The starting design was an 88-residue helical minibinder that sat against an acetyltransferase from Bacillaceae, mainly through its second helix and the loop leading into it. All structures and effects on binding described here were computed, and none was tested experimentally.

Target sequence: MDLLFTSKRLGFRLLTKEDIDACEQFWGNEEVMKYCGGSTSSALLPQVIDFYQQCQEDFGLSVYGVIDLATNQVIGAAGFNMEDSVDQAELIFHFSKPNWNKGYATEAGIACLTFAKEQGNIQKINASASIANKASLDVLGKIGFQYMGIKYFEDTEQEEAYFVFVL

Starting binder sequence: MARLSPEEVRKVARLALYYFRRSPGGRAALRFIVKWAERNGGMSAETLVEELDALAEILGEPEIVKEKLRRYVTDPEYRERALAELNQ

In silico complex, binder last:
Amino acid sequence: MDLLFTSKRLGFRLLTKEDIDACEQFWGNEEVMKYCGGSTSSALLPQVIDFYQQCQEDFGLSVYGVIDLATNQVIGAAGFNMEDSVDQAELIFHFSKPNWNKGYATEAGIACLTFAKEQGNIQKINASASIANKASLDVLGKIGFQYMGIKYFEDTEQEEAYFVFVL
Amino acid sequence: MARLSPEEVRKVARLALYYFRRSPGGRAALRFIVKWAERNGGMSAETLVEELDALAEILGEPEIVKEKLRRYVTDPEYRERALAELNQ
Repeated sequence: MDLLFTSKRLGFRLLTKEDIDACEQFWGNEEVMKYCGGSTSSALLPQVIDFYQQCQEDFGLSVYGVIDLATNQVIGAAGFNMEDSVDQAELIFHFSKPNWNKGYATEAGIACLTFAKEQGNIQKINASASIANKASLDVLGKIGFQYMGIKYFEDTEQEEAYFVFVL
Repeated sequence: MARLSPEEVRKVARLALYYFRRSPGGRAALRFIVKWAERNGGMSAETLVEELDALAEILGEPEIVKEKLRRYVTDPEYRERALAELNQ
């Protein structure tokens, strides 16, 4: 699958069914998904891949596999969950544990925002993270998101810091 | 149980998304359900309850969430109140 865009160290493309084993290392991993309602079972991963492929077709934006350009390995996912109201998107990123603390989430977030700006169909990007998830809060600050306050999210049963980035 | 129109299925899915929004699997399954209902002119309430129960079980949601999801399907008044609160 061809890369849609790149950053200094990372490539971004749609995930395919060949990437399921890599997806187990982030979406299927309990520790990675600790603040996101838990891991996705292996039985659902094929549907997740099909879903994000369809989102790209429907909206021109989706959640992408993040490729380490040096190794050509899928190391995470980053991109946008699209809302039904279609003028907003939520930035998300998840990386397999060996790839934490290397600045990848910040780099990926900036690359995703740049790509979204180039597409021109979204005006505002949302993001949120548990107050306890200090790493994600730091990443959102480094990307340049504007902090908007605290909101409670029933799906994760936690209070989350809520952020906005206007493109 | 009654048959839900595609619009009613979409409303239930919006409410269910409140519980599943961070789950890639949950999002994918809800989109599939909505698209299926759109292609088929709706969905029976029994089928939708079964799909949401199965999804909640796979995602490890507690029984109280399953009970709320079931009510979104079977009780239009409860559903509409929940949607009004969600949009605030």

In that loop, binder R21 formed salt bridges with target E90 and E160, while binder R22 reached target C36, S128 and E160. Along helix 2, binder P24, R27, A28 and R31 covered a largely nonpolar patch around target W27, V48 and F51. Further salt bridges joined binder R31 to target D58 and binder K68 to target E154. Each candidate was made by editing the incumbent, the best binder so far, and was compared with it.

With Y to R at position 19 and L to G at position 59, the binder was predicted to hold the target about as tightly as the starting design. In helix 1, Y19 had grazed target D155, whereas the arginine rested on target T156. The glycine in helix 3 only brushed target G37. Neither edit was kept.

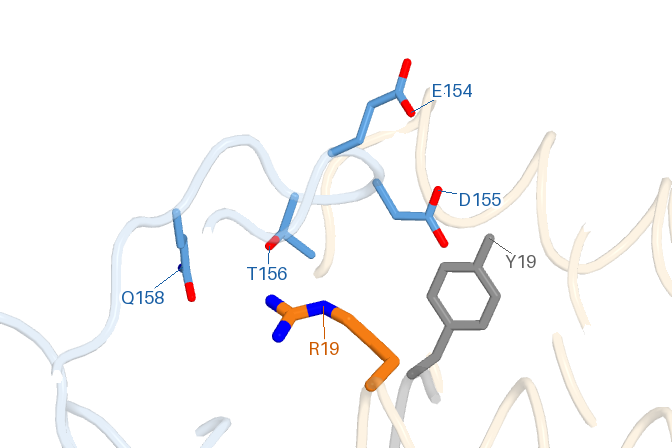
Y to R at position 19 beside target E154, D155 and T156, with the old side chain gray, the new one orange and target residues blue. Dashes in these pictures mark polar contacts in a single prediction; the text goes by what most predictions agree on, which may be fewer bonds.

Within helix 2, G to A at position 25 increased the predicted affinity. Glycine had only skimmed target T40, L44 and V48, but alanine packed against L44. Its methyl group probably filled a small nonpolar gap and may also have steadied the helix. This candidate became the incumbent.

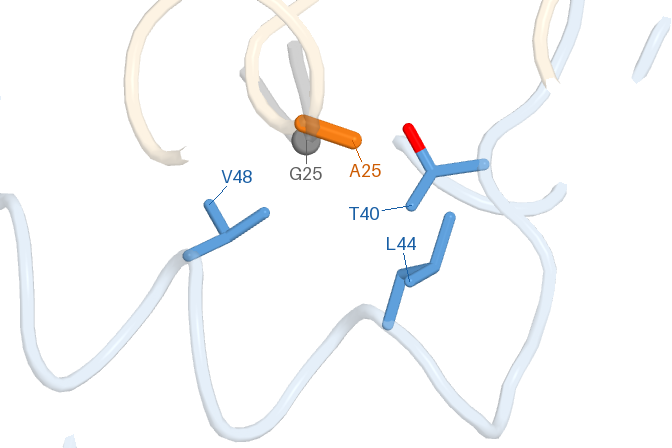
G to A at position 25, with target T40, L44 and V48.

The candidate carrying L to R at position 17 was modeled as a weaker binder. This helix 1 residue went from marginal contact with target E83 to a salt bridge with it. That contact did not explain the loss, though an exposed ion pair often contributes little.

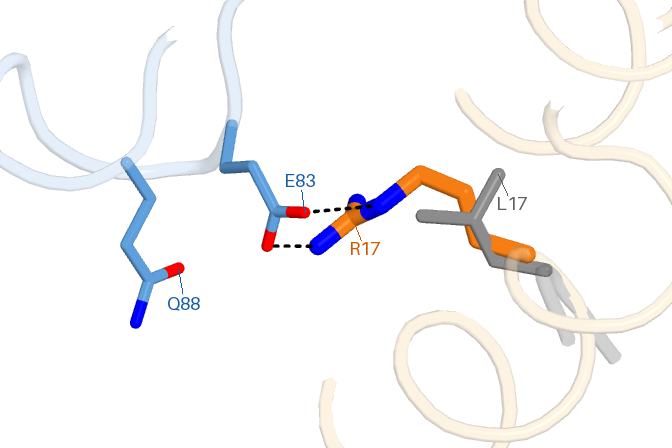
L to R at position 17, with target E83 and Q88.

Predicted affinity after P to M at position 24 stood below that of the incumbent. Proline had lain against target W27, M33 and V48, and methionine exchanged the M33 contact for target Y52. Binder R21 and R22 gained backbone hydrogen bonds to target D155, while binder Y19 lost its packing there. The compact, rigid proline may have better suited the start of helix 2.

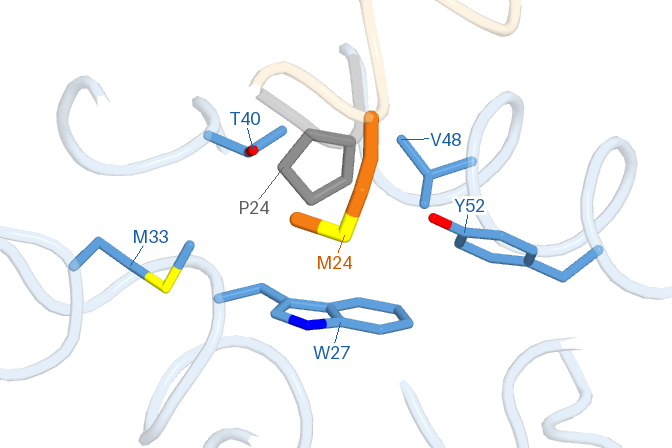
P to M at position 24, with target W27, M33, V48 and Y52.

The computed outcome of R to M at position 22 was a loss of binding. Methionine preserved the loop's contact with target C36 but gave up the salt bridge to target E160, suggesting that the C36 contact alone was insufficient.

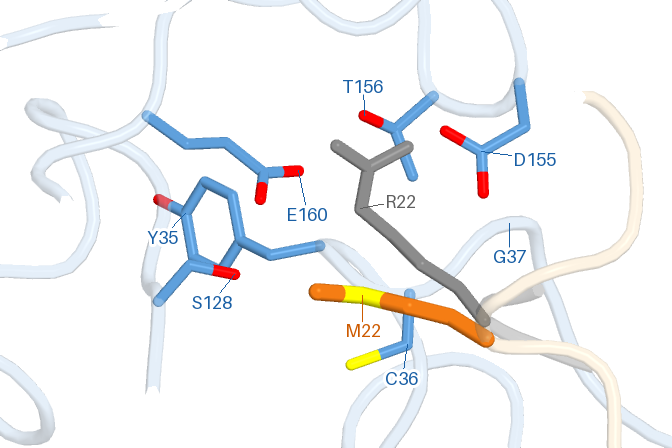
R to M at position 22, with target C36, S128 and E160.

With A to E at position 25, the binder was expected to bind far less tightly. Alanine had rested on target L44, and the edited binder could not be placed reliably on the target. A longer, charged side chain probably could not fit this close, nonpolar site.

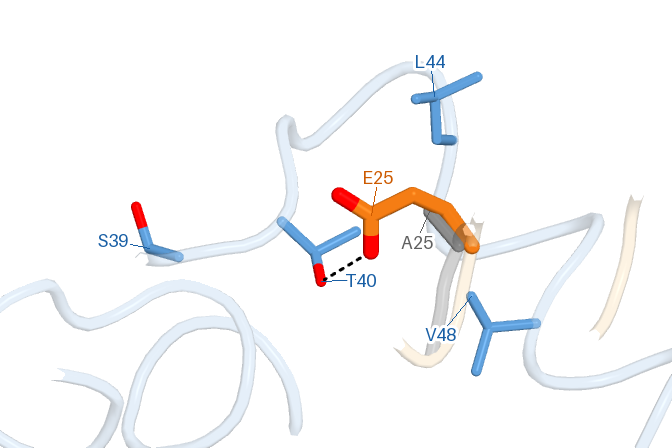
A to E at position 25, with target T40, L44 and V48.

Within helix 2, R to H at position 27 sharply decreased the predicted affinity. In the incumbent, arginine lay along target F51 and N81 and formed a salt bridge with target E90. No dependable arrangement emerged for the candidate, but the shorter, mostly neutral histidine presumably could not span both the aromatic surface and the acid.

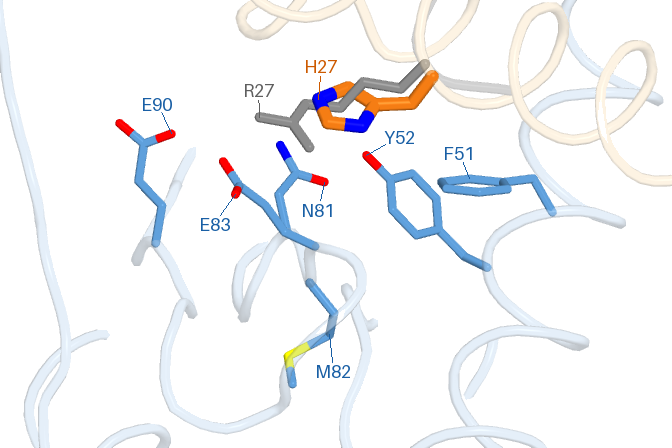
R to H at position 27, with target F51, N81 and E90.

The candidate with K to M at position 35 behaved in the model much like the incumbent and was not retained. The salt bridge from this helix 2 lysine to target D58 disappeared, and methionine found no lasting partner, so that ion pair seemed dispensable.

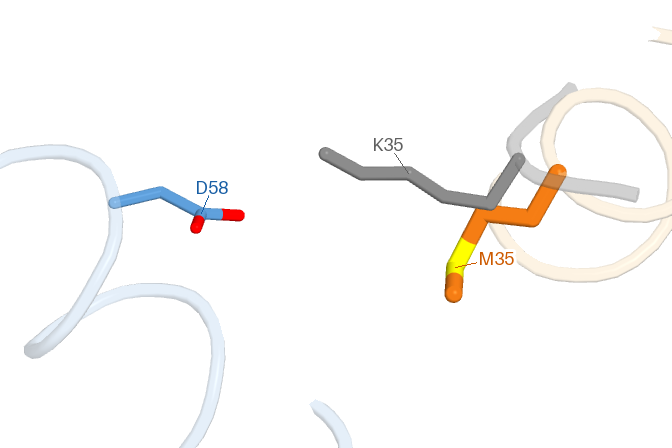
K to M at position 35, with target D58.

Computed affinity after R to Y at position 10 stood roughly level with that of the incumbent. Tyrosine in helix 1 settled against target D84, which arginine had scarcely reached. The added contact apparently mattered little, and arginine stayed.

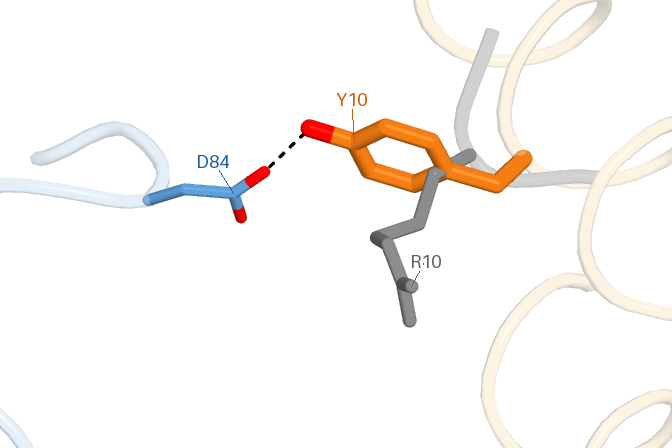
R to Y at position 10, with target D84.

The predicted outcome of R to Y at position 31 was a large improvement in binding. Arginine had packed against target F51 and formed a salt bridge with target D58. Tyrosine kept the F51 contact, added target Q54 and hydrogen-bonded to D58, while neighboring binder F32 gained packing against target Q47, D50 and F51. The ring probably seated helix 2 more snugly, with its hydroxyl still offering the acid a partner. This candidate, which also carried A25, became the incumbent.

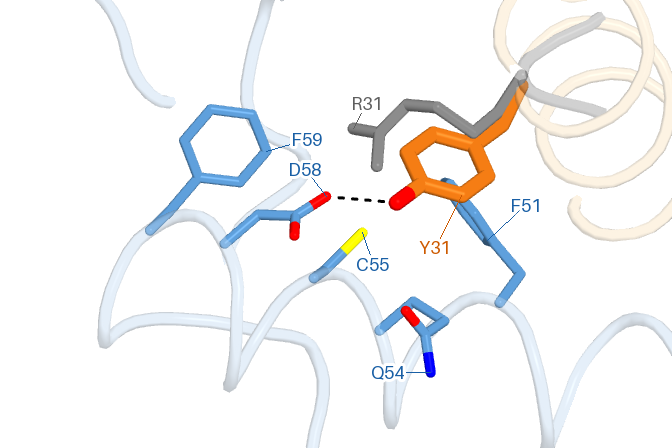
R to Y at position 31, with target F51, Q54 and D58.

With R to K at position 22, the binder was predicted to bind about as tightly as the incumbent. Arginine had engaged target C36, E160 and the Y35 backbone. Lysine kept C36, paired with target E90 instead, touched target T156 and hydrogen-bonded to target S128. One set of polar contacts seemed to substitute for another, and arginine was retained.

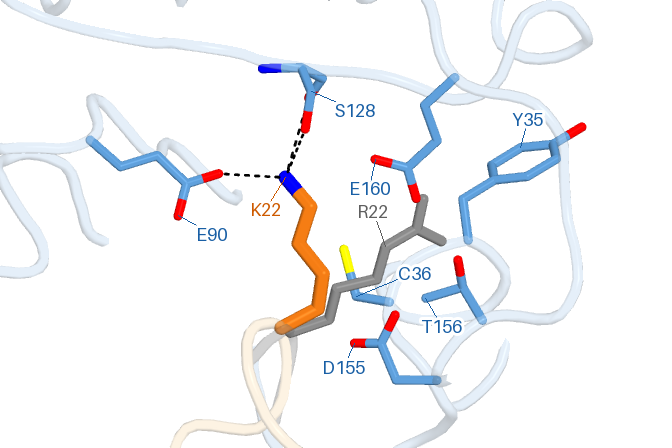
R to K at position 22, with target C36, E90, S128 and E160.

Together, L to V at position 17 and R to M at position 22 decreased the modeled affinity. Valine lost leucine's faint contact with target E83, and methionine again held only target C36. The earlier result for methionine alone pointed to position 22, while the effect of valine was not isolated.

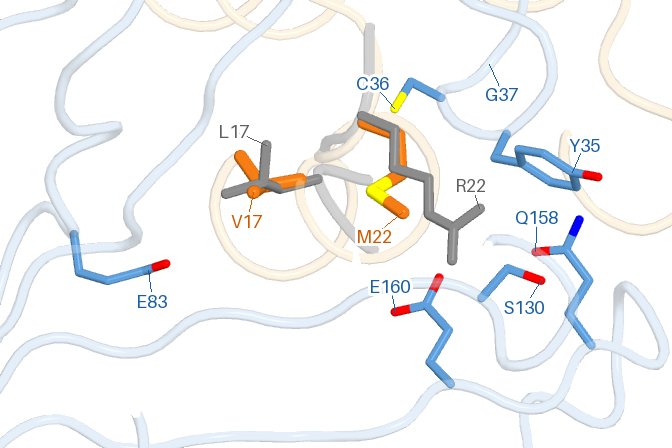
R to M at position 22 and L to V at position 17, with target C36, E83 and E160.

The candidate combining R to F at position 22 with E to N at position 85 was modeled as about equivalent to the incumbent and was set aside. Phenylalanine lost the salt bridge but, unlike methionine, still packed against both target C36 and E160. Position 85, in helix 5, had no persistent target contact before or after. Positive charge at position 22 therefore seemed replaceable, although phenylalanine was not tried alone.

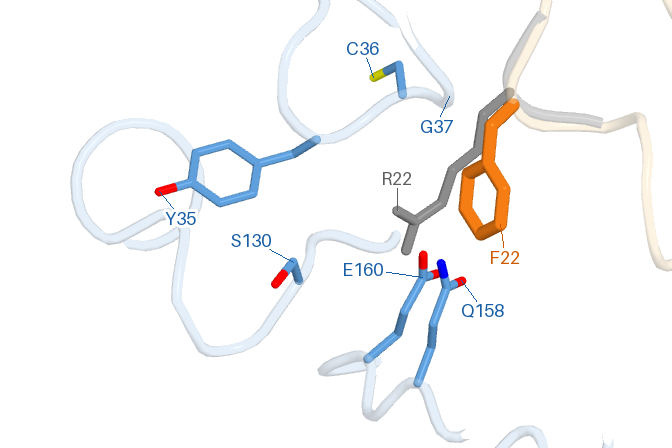
R to F at position 22, with target Y35, C36 and E160.

Expected affinity after I to Y at position 64 remained close to that of the incumbent. Isoleucine in helix 4 had made no stable contact, and tyrosine merely grazed target E154, probably too lightly to matter. The edit was not kept.

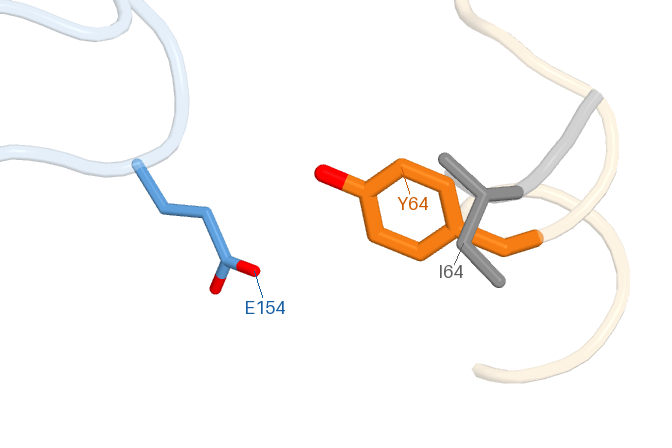
I to Y at position 64, with target E154.

The computed result of A to H at position 28 was a large loss of binding. Alanine had nestled among target Q47, V48 and F51, in the middle of the helix 2 interface. The candidate gave no trustworthy bound structure, most likely because the site had no room for a ring.

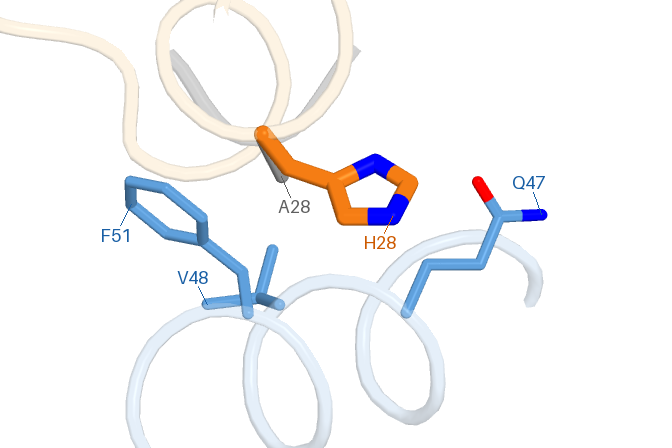
A to H at position 28, with target Q47, V48 and F51.

With Y to I at position 18 and E to K at position 61, the binder was predicted to bind more tightly. In helix 1, tyrosine had leaned on target F153, whereas isoleucine lay against target E154 and formed a backbone-to-backbone hydrogen bond with target D155. Binder loop position 61, previously unengaged, now hydrogen-bonded to the D155 backbone. Binder Y19 also gained packing on target E154, and binder R21 gained hydrogen bonds to target D155 and T156. A closer fit and a more suitable charge near this acidic loop may both have helped, but the edits were not separated. Both entered the incumbent.

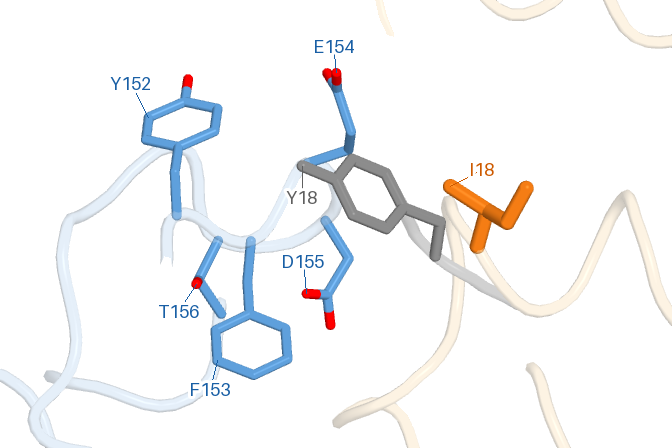
Y to I at position 18, with target F153, E154, D155 and T156.

Within this incumbent, R to K at position 22 left the predicted affinity essentially unaltered. Lysine preserved contacts with target C36, E90, T156, D155 and the S128 backbone, but lost the salt bridge to target E160 and the hydrogen bond to the S128 side chain. The remaining contacts apparently sufficed, and arginine stayed in place.

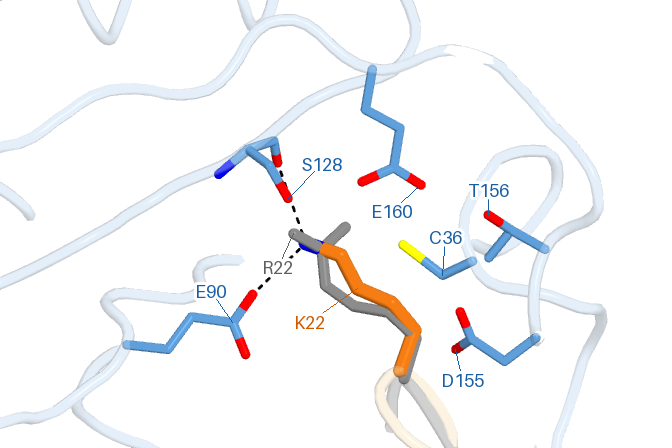
R to K at position 22, with target E90, S128, D155 and E160.

The best design overall carried Y to I at position 18, G to A at position 25, R to Y at position 31 and E to K at position 61. It was predicted to bind far better than the starting design, and its interface was modeled with confidence.

Final binder sequence: MARLSPEEVRKVARLALIYFRRSPAGRAALYFIVKWAERNGGMSAETLVEELDALAEILGKPEIVKEKLRRYVTDPEYRERALAELNQ

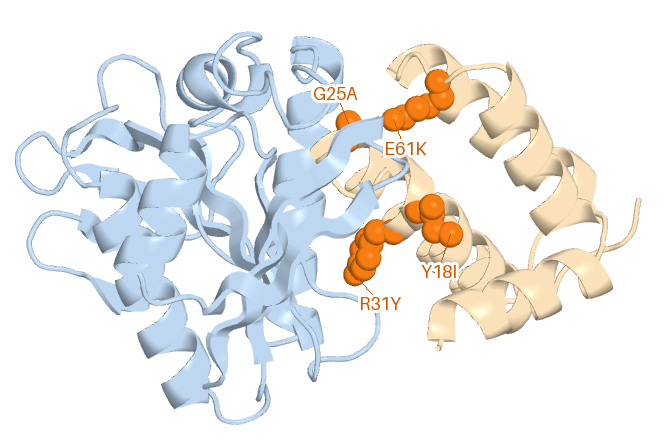
The final complex, with the target pale blue, the binder pale orange and side chains that differ from the start as orange spheres.

Taken together, the predictions favored a close fit of helix 2 against target W27, L44, V48 and F51, with proline at binder position 24, alanines at 25 and 28, arginine at 27 and tyrosine at 31, supported by F32. They also favored basic and hydrogen-bonding partners for target E90, E160 and the loop around D155. Binder R21, which was never varied, and R22 supplied these, aided by the pairing of I18 and K61. Position 22 tolerated lysine and, in a paired edit, phenylalanine, each of which still touched target E90 or E160. The predictions disfavored glutamate at 25 and histidine at 27 or 28 most strongly, followed by methionine at 22 or 24 and arginine at 17, while edits at the peripheral positions 10, 35 and 64 made little difference.